Designing a nanobody against a Xylanibacter YhcG N-terminal domain-containing protein

The nanobody covers a mostly helical surface of this Xylanibacter YhcG N-terminal domain-containing protein, where a cluster of arginines lies beside a glutamine and a hydrophobic patch of leucine and phenylalanines. Every structure and every effect on binding described here is predicted by computation, not measured.

Target sequence, possibly a single domain of the protein: MEEVGKYAQPEAQMLIEDLRQIVKQARIHVAATANYELTMMYWHIGERINRDLLGNQRVEYGKQIVTQVATQLQEEYGKRGFETRNIRRMMQFASLFT

Starting nanobody: EVQLVESGGGLVQPGGSLRLSCAASGRTDSIDIMGWYRQAPGKGRELVAGITPALGMPGYADSVKGRFTISRDNAKNTLYLQMNSLRPEDTAVYYCAFLDDRYGRLTVTDFDYWGQGTLVTVSS

Folding the sequences together gives this model.
Amino acid sequence: MEEVGKYAQPEAQMLIEDLRQIVKQARIHVAATANYELTMMYWHIGERINRDLLGNQRVEYGKQIVTQVATQLQEEYGKRGFETRNIRRMMQFASLFT
Amino acid sequence: EVQLVESGGGLVQPGGSLRLSCAASGRTDSIDIMGWYRQAPGKGRELVAGITPALGMPGYADSVKGRFTISRDNAKNTLYLQMNSLRPEDTAVYYCAFLDDRYGRLTVTDFDYWGQGTLVTVSS
């Protein structure tokens, strides 16, 4: 008698599981969309800097430009993501994955 | 110096799945951009998927989008390729490739380290 009364209503359990899937899929989509947009932003930053350096053979000039870009972007948008190493990653990413 | 060893290749039926692994050893502290390439018989090597640890979502060739997933294990310096819904045209030798950033280069034209490859055969 008590064992039968302990089981949740099947329709409520199905509803809760459906709602879990709705929430899970929305959260996955939001995270994927944000990651995609950041990745595309980084690709475009890298590509744009690479285009600016086209034809310039001086490595030191390129390093100076990258440092200036990193400093300016950090001042405007915060240090996270715009460190000099990440700017180089964006340039390398754009050059390897066209 | 970095050494890459692929594993996980084999014979599989169409629609099947395989998971490739690429173990990196040696001086891996400056390794950053990584990718999987494949080369079918008589064809050139083509990009399948690429990833950077710091830049977000991986990139995929159109022919594998939705079927393949690139990932990594940061603790073990291992790169993975999960291949689902395999087709005969996925038959190729699969290579992993790693870029070394220790020299501070601004642009690059190719990866620094390549594995020797693992054969994937999808046969109906």

Numbering is sequential along each chain and follows no antibody scheme. At the start, binder Asp32 and Asp101 form salt bridges with the target's arginines, while binder Ile33, Leu47, Val108 and Phe111 cover target Leu96 and Phe97 between them. Each round mutates the baseline, meaning the best nanobody so far, and is compared with it.

Round 1. Ile33Tyr, Ala54Gln, Thr107Leu and Val108Leu together rank lower than the start. In the baseline, Ile33 in CDR1 and Val108 in CDR3 both rest against target Gln92 and Leu96, Ala54 in CDR2 meets target Arg89, and Thr107 in CDR3 hardly reaches the surface. The variant cannot be placed reliably on the target, so its contacts are unknown and no single mutation can be blamed.

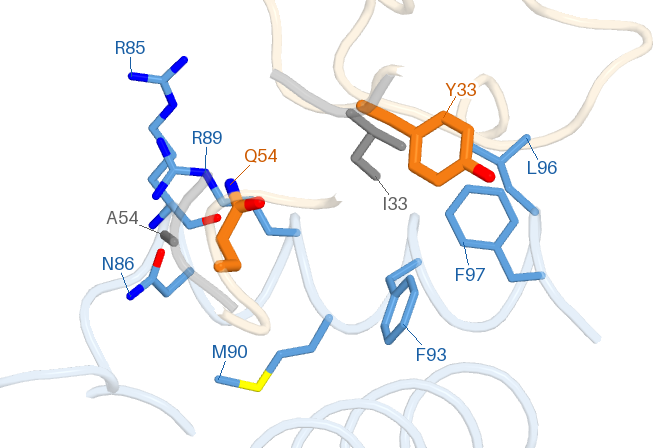
Ile33Tyr and Ala54Gln overlaid on the earlier pose near target Arg89, Phe93, Leu96 and Phe97, with old side chains gray, new ones orange and target residues blue. Each close-up shows one of several predicted models, with close polar atoms joined by dashes; the text counts only contacts that most of the models share.

Round 2. The calculation disfavors the CDR2 pair Thr52Arg and Leu55Ile. Binder Leu55 normally nestles among target Tyr42, Arg89, Met90 and Phe93, while binder Thr52 only grazes Phe93. No trustworthy pose emerges for the variant. Isoleucine branches closer to the backbone and may fit that niche poorly, or the target's arginines may repel the added positive charge.

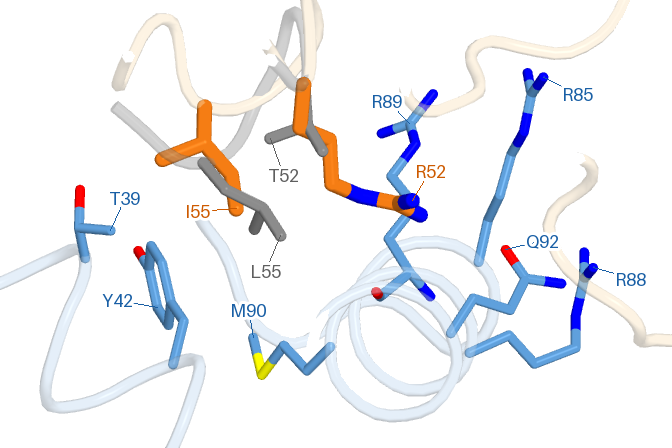
Leu55Ile and Thr52Arg overlaid on the earlier pose, with target Tyr42, Arg85, Arg88, Arg89 and Met90.

Round 3. Met34Lys in CDR1 ranks higher and becomes the baseline. The methionine only brushes target Phe97 and the lysine has no lasting contact, so the effect is probably indirect. Binder Asp29 gains a backbone hydrogen bond to target Arg85, and binder Leu47 and Thr52 settle against target Leu96 and Phe93, respectively. Some other contacts lapse, including that of binder Ile33 with target Phe97.

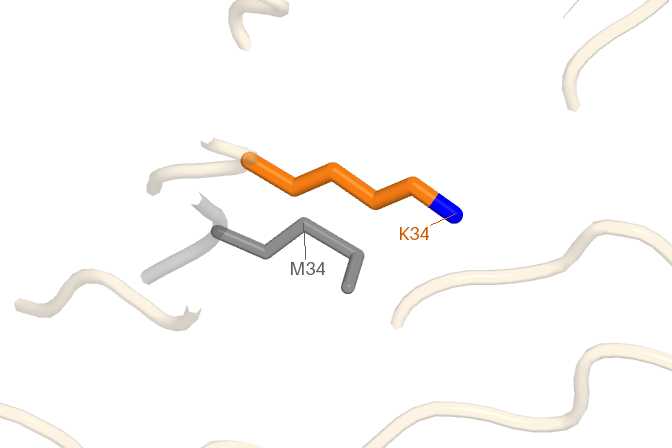
Met34Lys, with no target residue near enough to be drawn.

Round 4. On its own, Val108Leu is expected to reduce affinity and is dropped. The valine sits against target Gln92 and Leu96, and the leucine variant has no dependable pose. Leucine is just one carbon larger, but it branches differently, and even conservative swaps can disturb an interface.

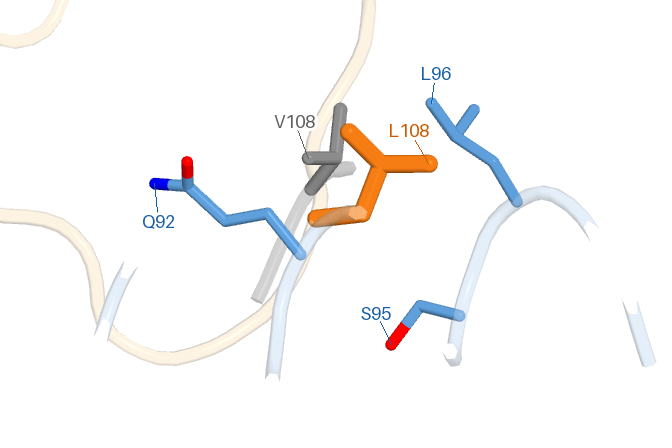
Val108Leu beside target Gln92, Ser95 and Leu96.

Round 5. Asp101Asn with Arg105Lys, both in CDR3, leaves the ranking about level, and the baseline stays. The aspartate's salt bridges to target Arg85 and Arg88 give way to faint contacts from the neutral asparagine. Binder position 105 keeps its hydrogen bond to target Gln92, as is reasonable for a backbone interaction. Those salt bridges seem dispensable here, unless the lysine compensates.

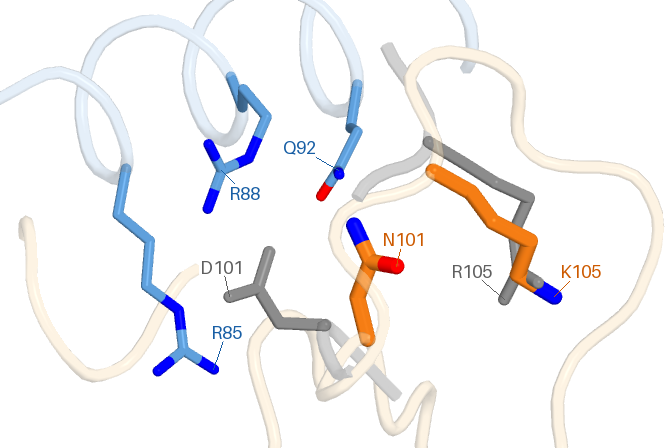
Asp101Asn and Arg105Lys with target Arg85, Arg88 and Gln92.

Round 6. Combining Ile31Asn and Leu99Ala gives a design that ranks lower. Ile31 in CDR1 only skims target Arg85 and Arg89, whereas Leu99 in CDR3 lies against target Gln92. Trimming that leucine to alanine may remove useful packing, but the variant lacks a reliable pose and neither mutation is isolated.

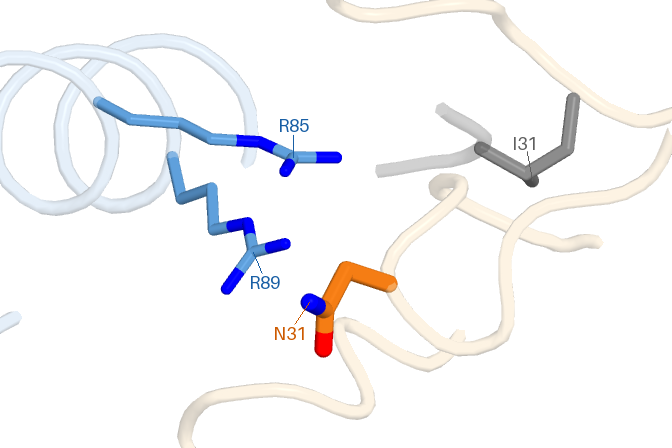
Ile31Asn overlaid on the earlier pose near target Arg85 and Arg89.

Round 7. Thr52Val, Leu99Phe, Gly104Asn and Val108Leu are favored as a set, and all carry forward. Binder Val52 keeps target Phe93 and adds Arg89, and binder Phe99 takes over the contact with target Gln92. Where the CDR3 glycine scarcely reached target Arg88, Asn104 lies against it and forms a hydrogen bond, a natural pairing of an amide with a guanidinium group. Binder Leu108 covers target Gln92 and Leu96 and makes a backbone hydrogen bond to Ser95. Since that leucine is disfavored alone, its companions presumably accommodate it or outweigh its cost.

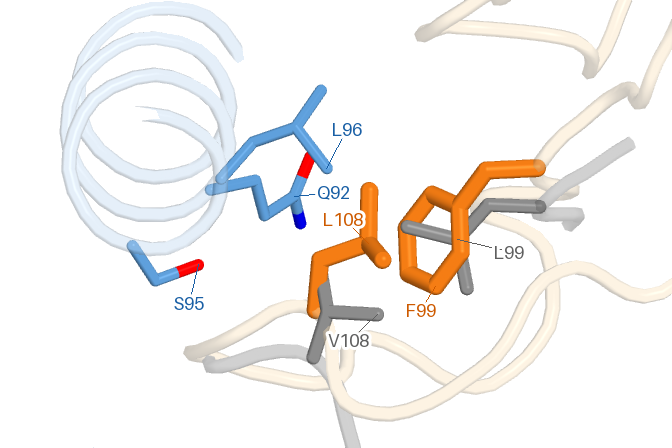
Val108Leu and Leu99Phe with target Gln92, Ser95 and Leu96.

Round 8. Gly59Arg in CDR2 ranks below the new baseline. The arginine lies on target Phe93 and Phe97, which the glycine hardly reached, but binder Met57 leaves target Tyr42 and Phe93 and meets Tyr36 instead. The long, charged side chain may cost more by displacing a neighbor than it gains for itself.

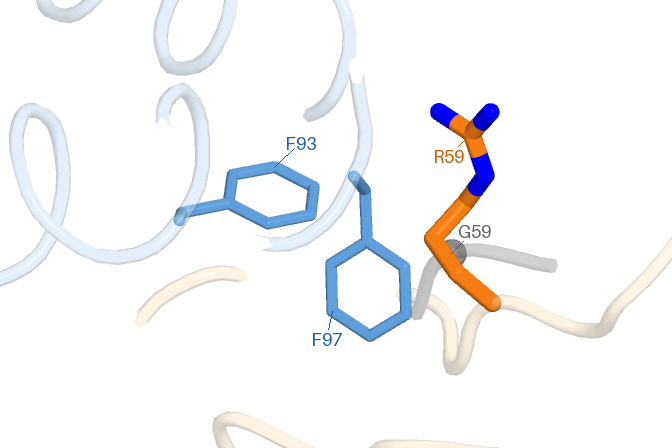
Gly59Arg beside target Phe93 and Phe97.

Round 9. Ile33Trp is predicted to reduce affinity. The isoleucine contacts target Gln92, while the tryptophan spreads over target Phe93, Leu96 and Phe97. An indole suits that hydrophobic patch in principle, but binder Val52 and Met57 both lose target Phe93, and Met57 also loses target Tyr42. As in round 8, added bulk appears to compete with existing CDR2 packing.

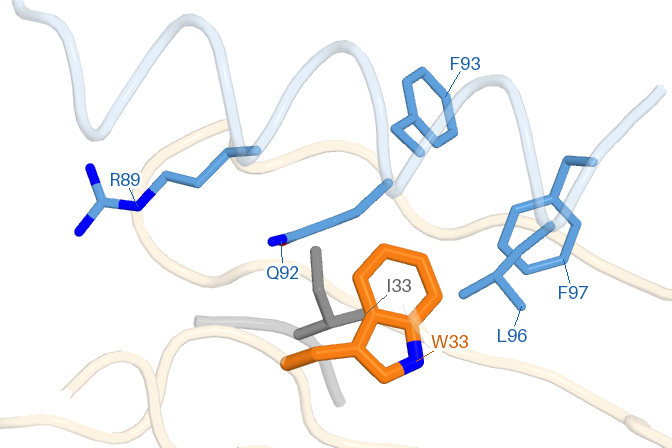
Ile33Trp among target Arg89, Gln92, Phe93, Leu96 and Phe97.

Round 10. With Asn104Asp and Thr107Pro, the design ranks far lower. In the baseline, binder Asn104 hydrogen-bonds to target Arg88, and binder Thr107 lightly touches target Asn50, Gln92 and Ser95. An aspartate beside an arginine looks attractive, yet no credible pose is found. Proline restricts the backbone and may distort CDR3, although this pair cannot separate the effects.

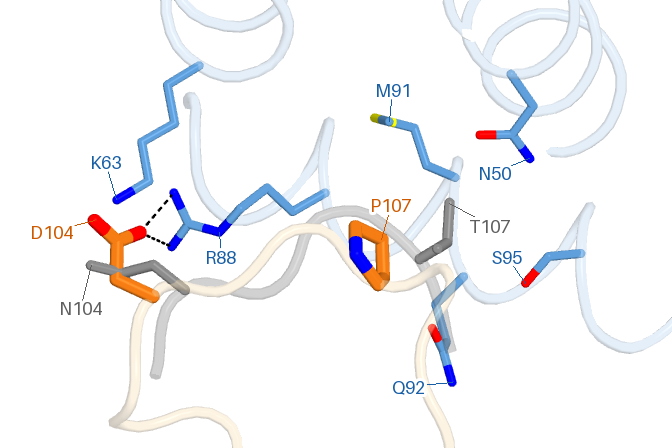
Thr107Pro and Asn104Asp with target Asn50, Lys63, Arg88, Gln92 and Ser95.

Round 11. Asn104Phe is disfavored by the calculation. The ring reaches target Val59, Gly62, Lys63 and Val66 as well as Arg88, but cannot make the asparagine's hydrogen bond. Binder Leu106 loses target Gly62 and Lys63, and binder Arg105 loses its backbone bond to target Gln92. The phenylalanine seems to trade polar interactions for surface that the loop already partly covers.

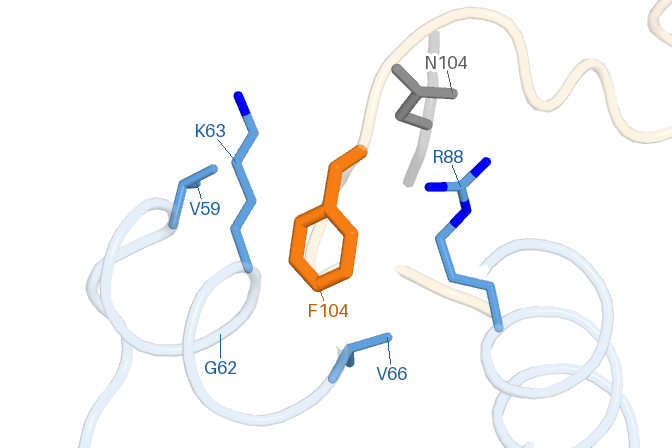
Asn104Phe with target Val59, Gly62, Lys63, Val66 and Arg88.

Round 12. Thr107Pro alone ranks lower. The threonine's light contacts disappear, along with the backbone bond from binder Arg105 to target Gln92 and the contact of binder Leu106 with target Lys63. That fits a change in loop shape. The drop is smaller than in round 10, suggesting that Asp104 adds a penalty there, at least alongside the proline.

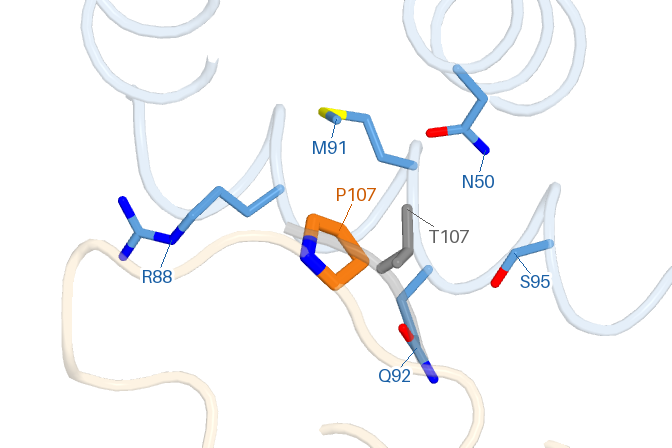
Thr107Pro near target Asn50, Arg88, Met91, Gln92 and Ser95.

Round 13. Gly59Pro plus Phe99Ile comes out roughly even with the baseline and is not kept. The proline rests on target Phe93 and Phe97 more fully than glycine does, while the isoleucine largely gives up the phenylalanine's contact with target Gln92. CDR2 also rearranges around target Arg89. Gains and losses may cancel, or both mutations may matter little.

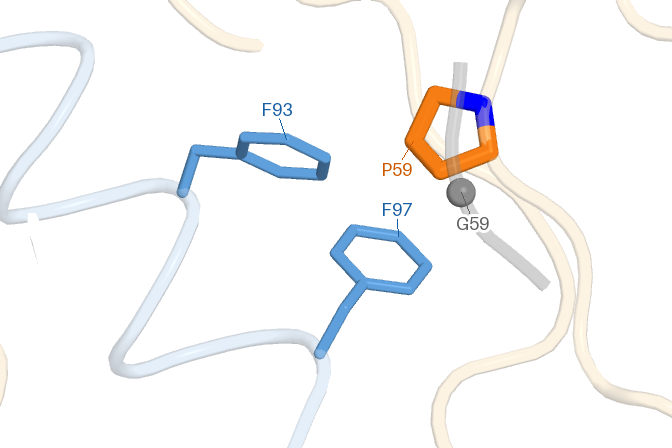
Gly59Pro beside target Phe93 and Phe97.

Round 14. Pro58Ile in CDR2 and Tyr103Trp in CDR3 are together expected to enhance affinity, and both join the baseline. Before and after, binder position 58 only grazes target Thr39 and Phe93, and position 103 just reaches target Lys63. Elsewhere, binder Leu106 loses target Met91. The contacts do not explain this gain.

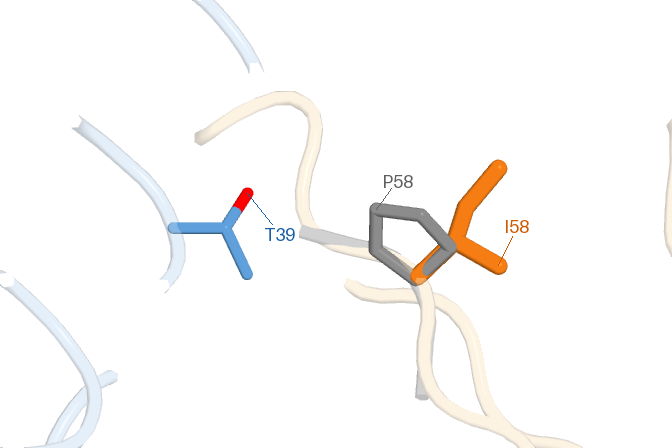
Pro58Ile near target Thr39.

Round 15. Thr107Asn makes no appreciable difference to the ranking, so the threonine stays. A faint touch on target Gln92 is replaced by contact with target Leu54, and binder Leu106 regains target Met91. This position apparently tolerates another small polar residue better than it does proline.

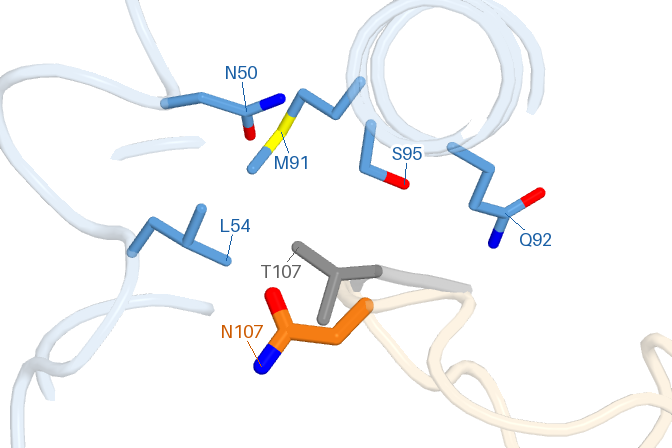
Thr107Asn with target Asn50, Leu54, Met91, Gln92 and Ser95.

Round 16. Leu108Phe ranks about the same and is not adopted. The leucine contacts target Gln92 and has a backbone bond to Ser95, whereas the ring lies across Gln92, Ser95 and Leu96 without that bond. CDR1 gains polar contacts with target Arg85, but binder Arg105 loses its bond to target Gln92 and binder Leu106 leaves target Arg88. It looks like an even trade.

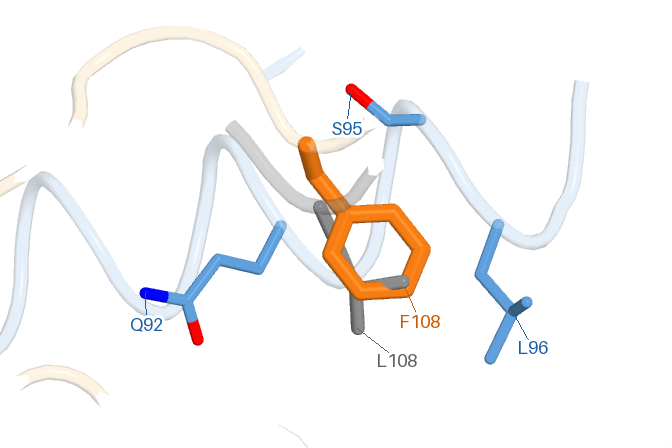
Leu108Phe beside target Gln92, Ser95 and Leu96.

Round 17. The calculation favors Pro53Val in CDR2, which is carried forward. Neither residue holds a persistent contact with the target. However, binder Ile33 gains target Arg89, binder Met57 gains target Trp43, and binder Asp101 moves its salt bridge from target Arg88 to Arg89. Releasing the proline's backbone constraint may let the nanobody seat itself differently.

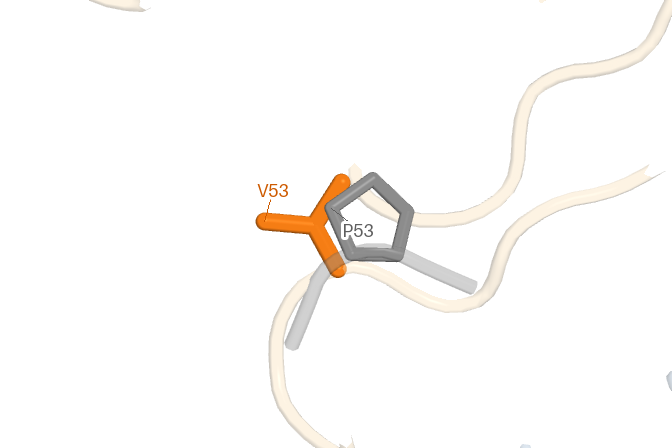
Pro53Val, with no target residue within drawing range.

Round 18. Asp101Ser ranks far lower than the baseline. The salt bridge to target Arg89 is gone, and the serine only brushes target Arg85. Binder Ile33 also loses target Arg89 and Gln92, and binder Met57 loses target Trp43. Charge alone is an incomplete explanation, because round 5 removes it at no clear cost. The aspartate may matter more once it pairs with Arg89, or asparagine may simply be a better stand-in than the shorter serine.

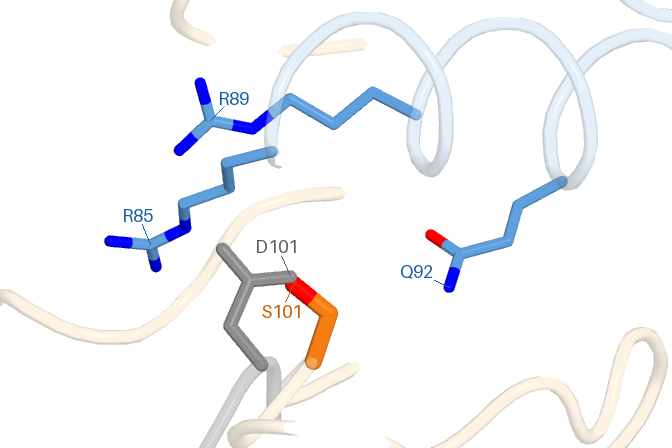
Asp101Ser with target Arg85, Arg89 and Gln92.

The best design overall is the one from round 17. It carries Met34Lys, Thr52Val, Pro53Val, Pro58Ile, Leu99Phe, Tyr103Trp, Gly104Asn and Val108Leu, ranks far higher than the start, and has a confidently predicted interface.

Final nanobody: EVQLVESGGGLVQPGGSLRLSCAASGRTDSIDIKGWYRQAPGKGRELVAGIVVALGMIGYADSVKGRFTISRDNAKNTLYLQMNSLRPEDTAVYYCAFFDDRWNRLTLTDFDYWGQGTLVTVSS

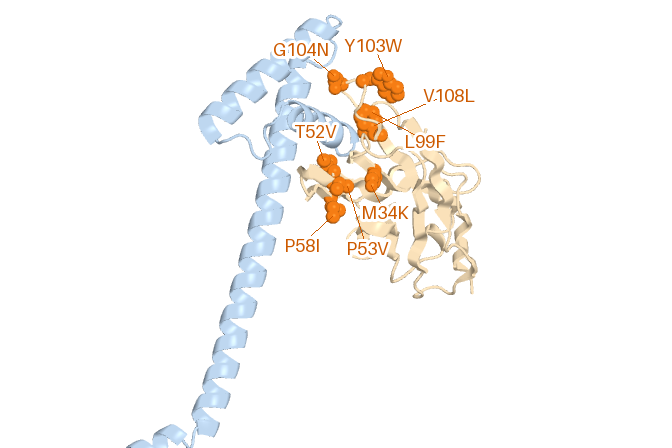
The whole final complex, with the target pale blue, the binder pale orange and the side chains that differ from the start as orange spheres.

Against this target, the predictions favor acidic and polar partners for the arginines: binder Asp32 and Asp101 on target Arg89, and a neutral amide at binder position 104 on target Arg88. Around them, they favor medium-sized hydrophobic side chains. Binder Val52, Leu55 and Met57 share target Tyr42, Trp43, Met90 and Phe93, while binder Leu47, Leu108 and Phe111 cover target Leu96. Target Gln92 is held by binder Ile33, Phe99 and Leu108 and a backbone bond from Arg105, with binder Leu106 reaching across to target Gly62, Lys63 and Val66. Binder Lys34 and Val53 are also favored despite having no lasting target contact, as is the peripheral pair Ile58 and Trp103.

The predictions argue against serine at binder position 101, proline at 107, and bulky residues that gain contacts at their neighbors' expense, such as Trp33, Arg59 and Phe104. They favor designs that keep the CDR2 packing and the polar contacts of CDR3 in place together.